Mutations in a minibinder against a Knr4/Smi1-like domain-containing protein

The target is a Knr4/Smi1-like domain-containing protein from Actinomycetes.

Target sequence: MNEIFEDGDFYTGPPLSVDMISRAEQALGLQLPSSYVAALSEKNGGVLKRRRFPTKFATSWAVDHFEIRALLGIGGKWGIDSSSGLGSADLIAEWGYPEIGVVICDMPSGGHDAVMLDYSESGPSGEPSVAYIDEDRVPRKVAGSFEEFLSRLVPCGPPI

Starting binder, the first reference: MRRIELTEEERELLREMFERAVEYYKQKFLRDYPEEGLEALDTERFAEVLIANGLGFAKRMLYTLASYFGKEAGELVDKIVEQLEEQ

Modelled complex:
Amino acid sequence: MNEIFEDGDFYTGPPLSVDMISRAEQALGLQLPSSYVAALSEKNGGVLKRRRFPTKFATSWAVDHFEIRALLGIGGKWGIDSSSGLGSADLIAEWGYPEIGVVICDMPSGGHDAVMLDYSESGPSGEPSVAYIDEDRVPRKVAGSFEEFLSRLVPCGPPI
Amino acid sequence: MRRIELTEEERELLREMFERAVEYYKQKFLRDYPEEGLEALDTERFAEVLIANGLGFAKRMLYTLASYFGKEAGELVDKIVEQLEEQ
């Protein structure tokens, strides 16, 4: 049983390999954090068990949090580097997110808000922070690293 | 408006996806805009928003909705997207 992912394979790509990581980094022009790669080691993308991120500011989702649907993997149809219209570059272009890095989550909104790895301070070879992008498209730093971001996710309420 | 050719079973699945979307957004809508009333958002309104935003927006939103129903719904969205892109 995967620790962070629900059962099911809707968002799940092929088993992660070094070649897939290298191709994604080259396509995106940046170095992916080892904690993100590690999170995908047993299951390459999926619906998260803990999908709520508490915030000290109001979001388009709620007064004190936002929610995530899935963590995007690497490679394949659903991966961050996908060229199928579902990858990070496509999402940035279609939804007008800032060009600060990589979209790493699918959101329950379908795309009105986003979660991105943010390389604007680190540069492409450094450790990115995590930013939340809402309707105003102004990045808000929500974690100093992907590891921190993942650790702060909590369970959401009952399904609606 | 572009035409989509679906079987009756596929149309019913799509209807269920839209009904879930409307129900989900009614709960969020009530939380965020308690004075607006639930009948302000329905399946036809949701479909109008998708159409008005074009294929790029509709594509991502349809796949997000399909993720709540499983692989058959995802394959239905594949079929819809493929037909739209071929026109």
């Amino acid at each position: 049983m995967n620790e962070i992912f629900e059962d099911g394979d809707f968002y799940t790509g092929p088993p992660l390999s070094v070649d897939m990581i290298s191709r994604a980094e080259q396509a995106l022009g940046l170095q992916l954090p080892s904690s993100y790669v590690a999170a995908l080691s047993e299951k390459n993308g999926g619906v998260l068990k803990r999908r709520r991120f508490p915030t000290k500011f109001a979001t388009s989702w709620a007064v004190d949090h936002f929610e995530i649907r899935a963590l995007l993997g690497i490679g394949g149809k659903w991966g961050i580097d996908s060229s199928s219209g579902l990858g990070s570059a496509d999402l940035i272009a279609e939804w007008g997110y800032p060009e600060i890095g990589v979209v790493i989550c699918d959101m329950p909104s379908g795309g009105h808000d986003a979660v991105m790895l943010d390389y604007s301070e680190s540069g492409p070879s450094g450790e990115p922070s995590v930013a939340y992008i809402d309707e105003d498209r102004v990045p808000r730093k929500v974690a100093g690293s992907f590891e921190e971001f993942l650790s702060r996710l909590v369970p959401c309420g009952p399904p609606i | 408006m572009r035409r989509i050719e679906l079987t009756e079973e596929e149309r019913e699945l799509l209807r269920e996806m839209f009904e879930r979307a409307v129900e989900y957004y009614k709960q969020k809508f009530l939380r965020d805009y308690p004075e607006e009333g639930l009948e302000a958002l329905d399946t036809e309104r949701f479909a109008e928003v998708l159409i008005a935003n074009g294929l790029g927006f509709a594509k991502r939103m349809l796949y997000t909705l399909a993720s709540y129903f499983g692989k058959e719904a995802g394959e239905l969205v594949d079929k819809i997207v493929e037909q739209l892109e071929e026109q």

All structures and binding effects here are model predictions, and experiments might show otherwise.

Round 1 combines Tyr24→Ile, Asp32→Met and Ala66→Ile, and predicted binding is diminished. In the reference, binder Tyr24 lies against target Trp61 and Ile160, Asp32 grazes target Trp61, and Ala66 rests on target Phe10. The mutant cannot be placed reliably on the target, and the loss cannot be assigned to any one mutation. None is kept.

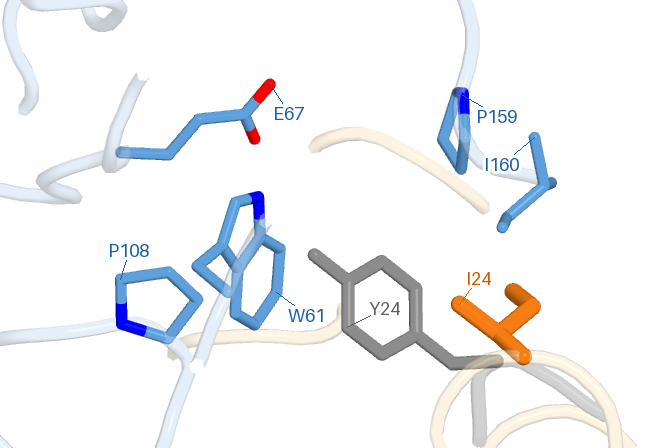
Tyr24→Ile near target Trp61 and Ile160, with the old side chain in gray, the new one in orange and target residues in blue. Dashes in these pictures mark polar contacts in a single prediction; the discussion ignores those that don't recur across predictions.

With Lys59→His in round 2, the binder is expected to bind less tightly. Lys59, on binder helix 4, donates a hydrogen bond to the backbone of target Ser84. The shorter histidine may not reach that far, although there is no dependable model of the mutant complex to confirm this. Lysine stays.

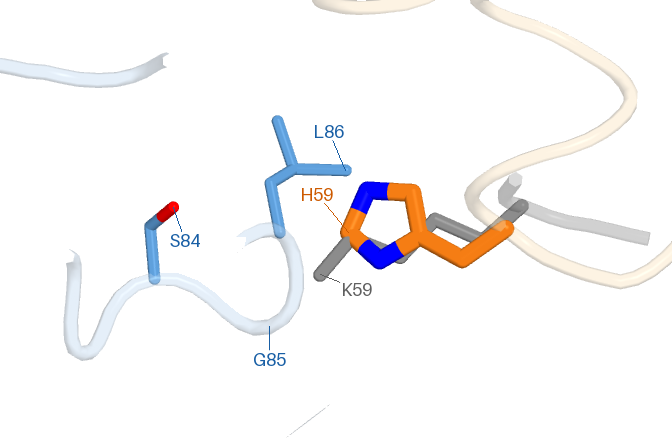
Lys59→His beside target Ser84, Gly85 and Leu86.

In round 3, the predicted consequence of Lys71→Glu is roughly preserved binding. This helix 5 position loses its salt bridge to target Asp9, while binder Arg31 gains a hydrogen bond to the backbone of target Ser60. The salt bridge therefore seems dispensable, or its loss is offset. The reference is unchanged.

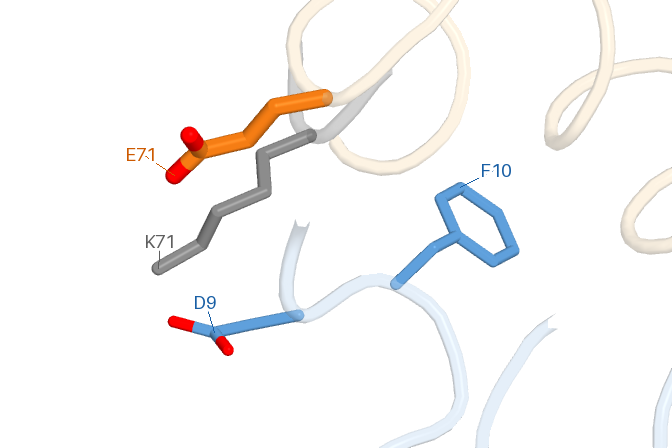
Lys71→Glu near target Asp9 and Phe10.

Taken together in round 4, Glu23→Leu, Tyr25→Val and Ser67→Met are predicted to disfavor binding. Of the three, only Ser67 steadily engages the target in the reference, touching its Phe10 and Tyr11 and hydrogen bonding to its Tyr11 and Arg69. Methionine lacks the hydroxyl and may crowd this site, but its effect is not isolated and the mutant's placement is uncertain. The set is dropped.

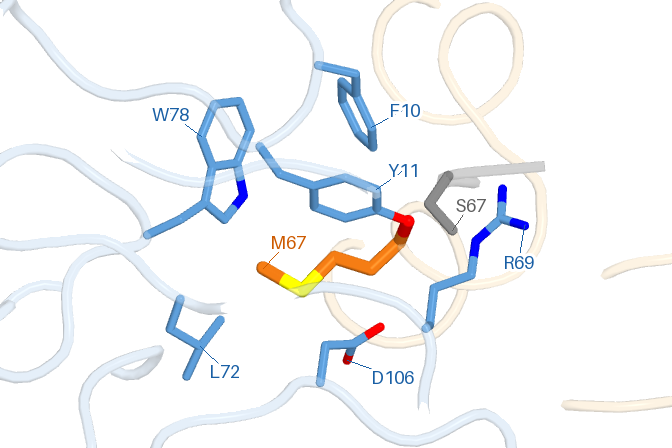
Ser67→Met among target residues including Phe10, Tyr11 and Arg69.

Round 5 builds the Lys59→Leu variant from the reference, and it is modelled as the weaker binder. No reliable complex emerges, but a leucine side chain cannot hydrogen bond to target Ser84, which plausibly contributes. The starting design remains the reference.

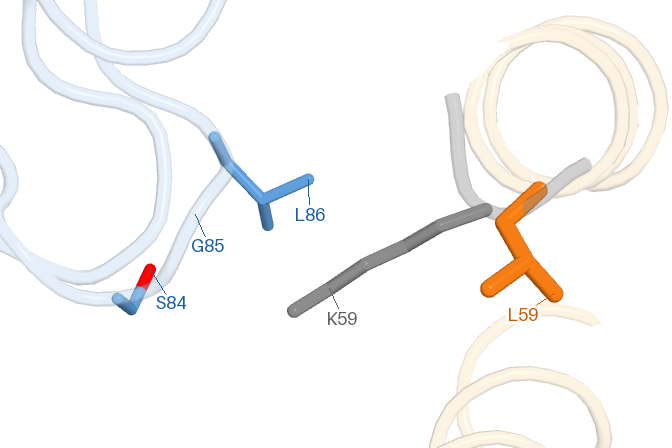
Lys59→Leu beside target Ser84, Gly85 and Leu86.

Round 6 introduces Glu86→Arg, and predicted binding is enhanced. The mutation reverses a charge on helix 5, near the binder's C terminus. Neither side chain makes lasting contact with the target, so the contacts do not explain the gain. This variant becomes the reference.

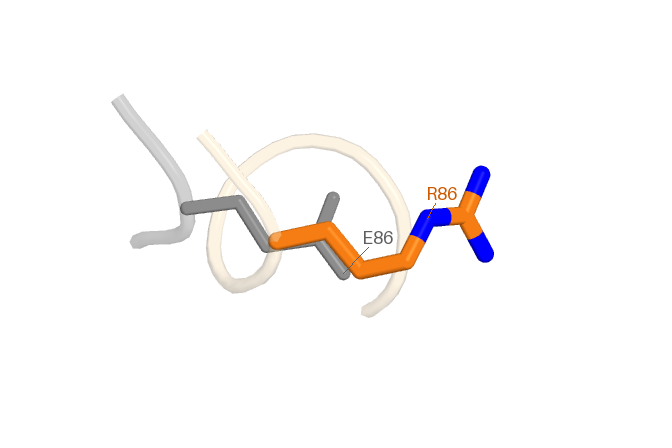
Glu86→Arg, with no target residue close enough to be drawn.

With Asp32→Glu, Gly37→Leu and Arg45→Glu in round 7, the binder is expected to bind more tightly. These positions, on helices 2 and 3, have no steady hold on the target before or after. Elsewhere, binder Tyr25 now meets target Trp61, and binder Leu30 meets target Ser109. Glutamate and leucine suit helices better than aspartate and glycine, so the set may act through the binder's fold, though no single mutation can be credited. All three are carried forward.

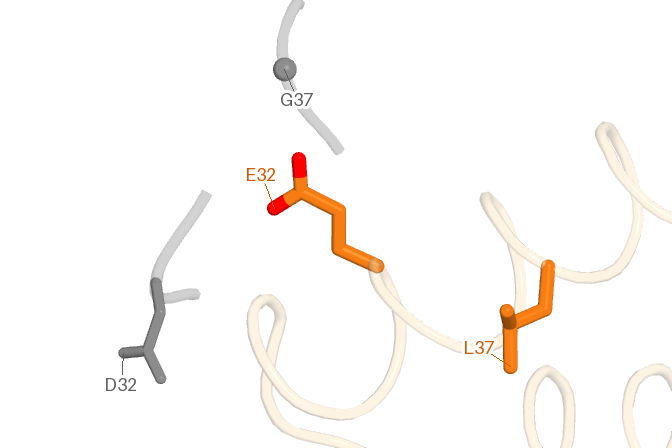
Asp32→Glu and Gly37→Leu, with the old binder laid onto the new pose and no target residue near enough to show.

In round 8, the predicted consequence of Tyr24→Leu is strengthened binding. On helix 1, the tyrosine touches target Trp61 and Ile160 and hydrogen bonds to target Glu67, whereas leucine keeps only the Trp61 contact. Binder Tyr25 gains contact with target Ser109, and binder Leu30 shifts from target Ser109 to His112. The smaller hydrophobic side chain may let its neighbors settle better against these target loops. Leu24 joins the reference.

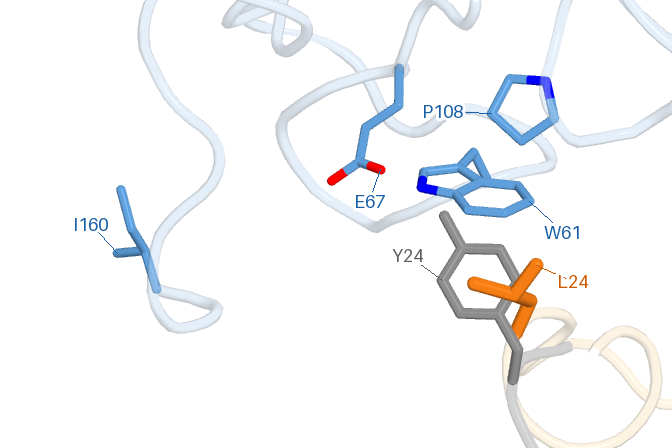
Tyr24→Leu with target Trp61, Glu67, Pro108 and Ile160.

Taken together in round 9, Met61→Tyr, Thr64→Asn and Ser67→Met are predicted to disfavor binding strongly. All lie on helix 4. In the reference, Met61 rests on target Trp95, Thr64 hydrogen bonds to target Asp106 and fits against its Pro108 and Gly110, and Ser67 bonds to target Tyr11 and Arg69. Larger side chains may spoil this close fit, but the mutant has no trustworthy bound structure and the three effects cannot be separated. None is retained.

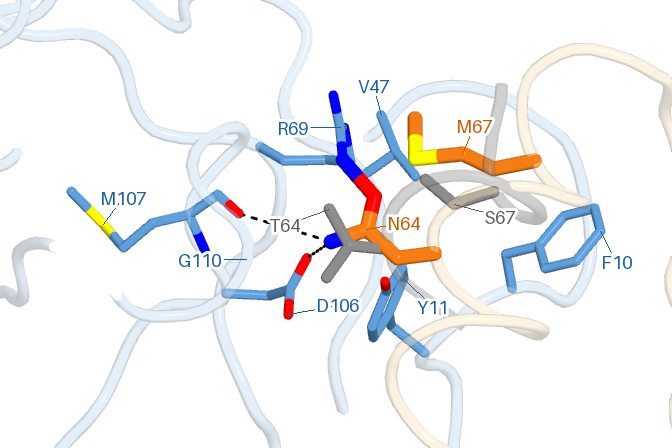
Thr64→Asn and Ser67→Met among target residues including Tyr11, Arg69, Asp106 and Gly110.

Round 10 builds the Lys59→Asn variant from the reference, and it is modelled as much the weaker binder. Lysine here both bonds to the target Ser84 backbone and lies along target Leu86. Asparagine does neither, and binder Phe57 and Arg60 also lose contact with target Trp95. Polarity without lysine's reach appears insufficient, and the reference stands.

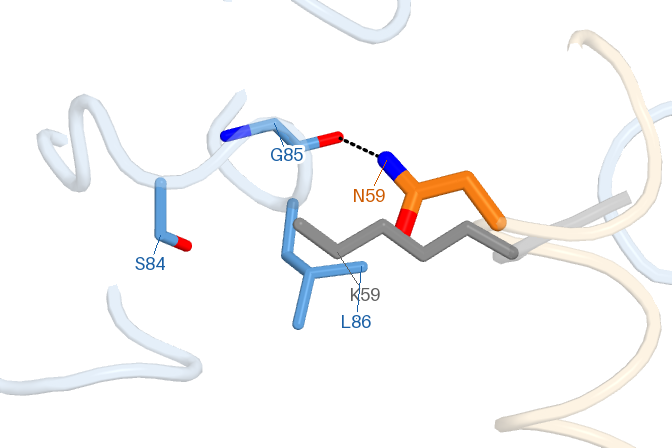
Lys59→Asn beside target Ser84, Gly85 and Leu86.

Round 11 introduces Glu10→Gln, and predicted binding is greatly diminished. Neither residue at this helix 1 position steadily touches the target. Binder Tyr25 nevertheless loses its contacts with target Trp61, Pro108 and Ser109, while binder Lys28 and Arg60 gain others. The contacts do not show how removing this charge leads to the rearrangement. Glu10 is retained.

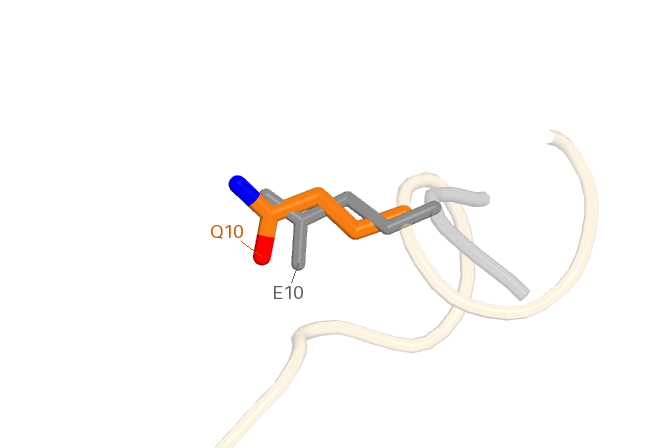
Glu10→Gln, with no target residue close enough to be drawn.

With Lys59→Leu in round 12, now on the updated reference, the binder is expected to bind far less tightly. Leucine sits against target Gly85 and Leu86 but gives up the hydrogen bond to Ser84, and contacts around binder Tyr25 reshuffle. Nonpolar contact with this target loop seems a poor substitute for the lysine amine. The mutation is again discarded.

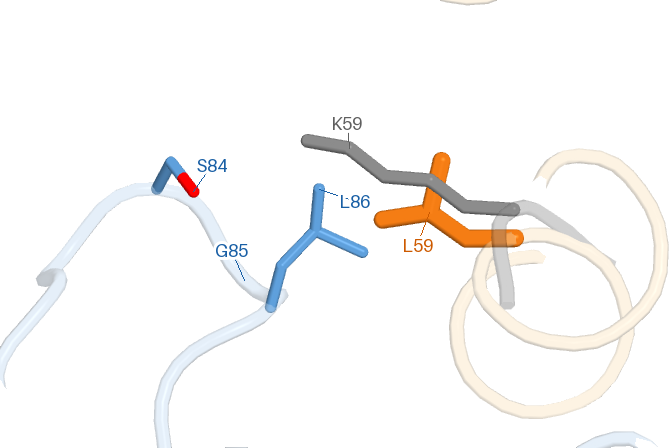
Lys59→Leu with target Ser84, Gly85 and Leu86.

In round 13, the predicted consequence of Lys59→Val is greatly weakened binding. The short, branched valine holds neither target Ser84 nor Leu86, and binder Tyr25 loses its contacts too. Since histidine, leucine, asparagine and valine all fare worse, the site probably favors a long side chain ending in a charged hydrogen bond donor. Lys59 stays.

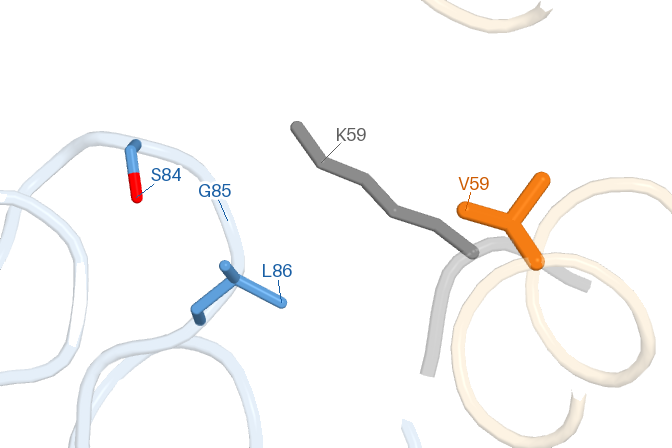
Lys59→Val beside target Ser84, Gly85 and Leu86.

Taken on its own in round 14, Arg60→Glu is predicted to disfavor binding strongly. From helix 4, the arginine stretches along target Leu91, Trp95 and Gly110 and forms a salt bridge with target Asp106. Glutamate is shorter and would be expected to repel that aspartate, though this remains an inference because the mutant cannot be positioned with confidence. The reference keeps Arg60.

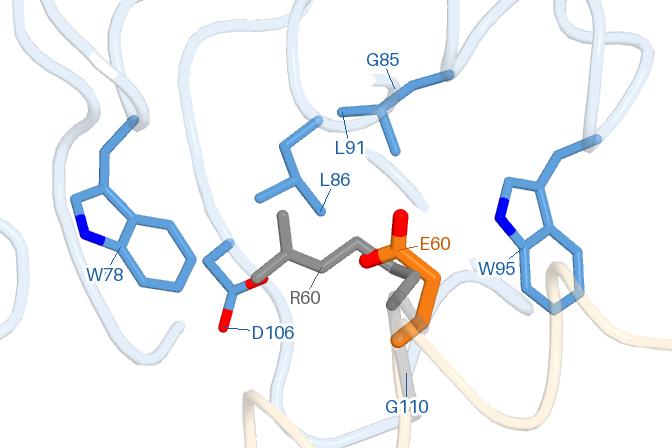
Arg60→Glu among target residues including Leu91, Trp95, Asp106 and Gly110.

Round 15 builds the Tyr25→Phe variant from the reference, and it is modelled as a far weaker binder. Tyr25, in a binder loop, touches target Trp61 and Ser109 and hydrogen bonds to the backbone of target Pro108. Phenylalanine only brushes Ser109. The two side chains differ by just a hydroxyl, which suggests that its hydrogen bond anchors the ring. Tyrosine is kept.

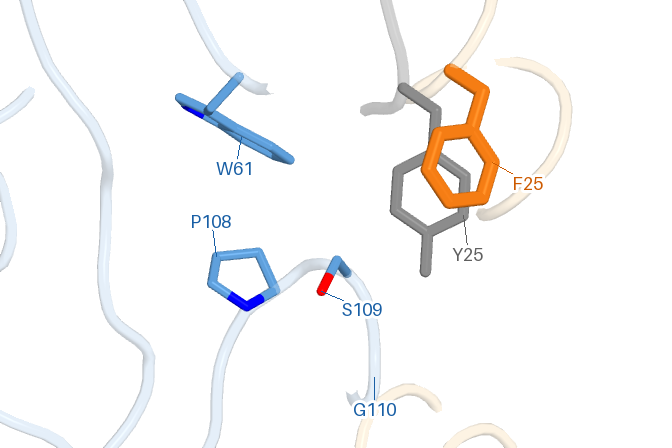
Tyr25→Phe with target Trp61, Pro108, Ser109 and Gly110.

Round 16 introduces Ser67→Thr, and predicted binding is sharply diminished. Threonine still touches target Phe10 and Tyr11, keeps the bonds to target Arg69 and adds contact with target Val47, but the hydrogen bond to Tyr11 disappears. Along the same helix, binder Arg60 and Tyr63 lose their packing against target Trp95 and Lys77, respectively. The site appears too tight for even an extra methyl group, and serine remains.

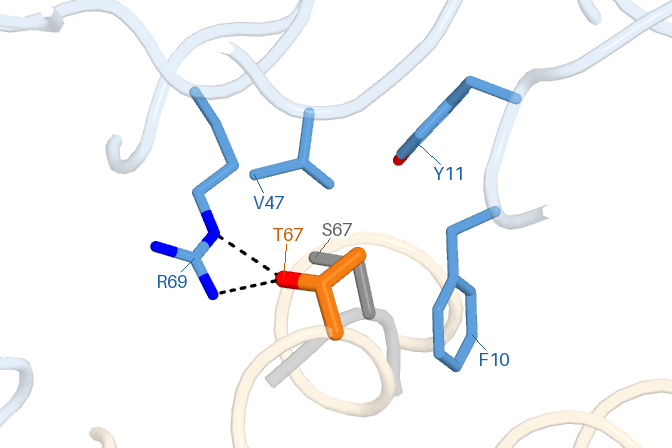
Ser67→Thr with target Phe10, Tyr11, Val47 and Arg69.

With Asp78→Glu in round 17, the binder is expected to bind less tightly. Both side chains form a salt bridge from helix 5 to target Lys77, so the contacts leave the difference unexplained. The longer, more flexible glutamate may cost more to hold in place. The mutation is not adopted.

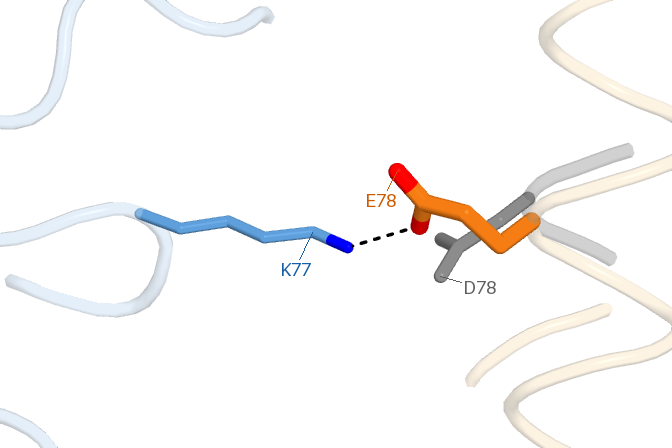
Asp78→Glu beside target Lys77.

In round 18, the predicted consequence of Tyr68→Asp is greatly weakened binding. The helix 4 tyrosine lies against target Arg69, and aspartate replaces this packing with a salt bridge. Binder Arg60 gains polar contacts, including a salt bridge to target Glu94, but leaves target Trp95, while binder Tyr25 and Leu30 lose target Ser109 and His112, respectively. The new charge pairs apparently do not repay the lost packing, and Tyr68 stays.

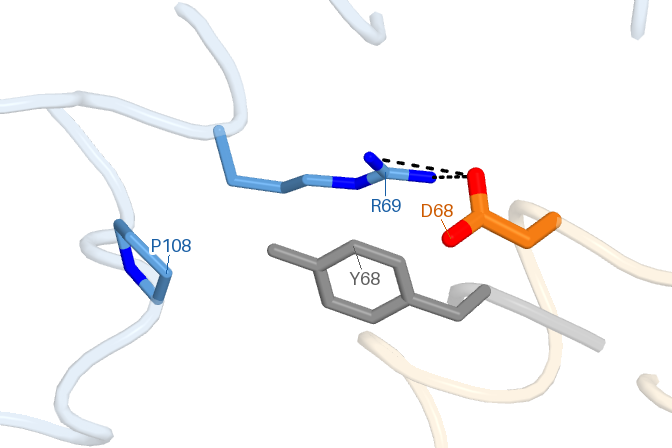
Tyr68→Asp near target Arg69 and Pro108.

The best design overall is the reference established in round 8, carrying Tyr24→Leu, Asp32→Glu, Gly37→Leu, Arg45→Glu and Glu86→Arg. It is predicted to bind far better than the starting design, and its interface is modelled with confidence.

Final binder: MRRIELTEEERELLREMFERAVELYKQKFLREYPEELLEALDTEEFAEVLIANGLGFAKRMLYTLASYFGKEAGELVDKIVEQLERQ

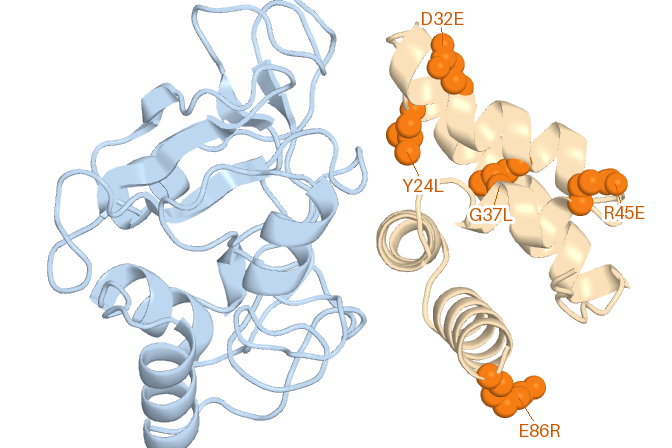
The whole final complex, with the target in pale blue, the binder in pale orange and side chains that differ from the start as orange spheres.

The predictions favor a binder whose helix 4 carries the interface with its original side chains. These include a long, charged Lys59 reaching the target Ser84 backbone, Arg60 pairing with target Asp106, a small Ser67 bonding to target Tyr11 and Arg69, and an aromatic Tyr68 against that same arginine. Binder Phe57 and Met61 cover target Trp95, Tyr63 meets target Lys77, Trp78 and Leu86, Thr64 bonds to target Asp106, and Ala66 rests on target Phe10, although none of these five is tested alone.

Beside that helix, the predictions favor leucine over tyrosine at binder position 24 against target Trp61, a tyrosine at 25 whose hydroxyl reaches the target Pro108 backbone, and aspartate over glutamate at 78 opposite target Lys77. Away from the interface, they favor binder Glu10, Arg86 and the set of Glu32, Leu37 and Glu45, for reasons that direct contacts do not reveal. The changes to avoid in the binder, on this computed evidence, are shortening Lys59, reversing the charge of Arg60, enlarging Ser67, removing the Tyr25 hydroxyl and trading the Tyr68 ring for aspartate.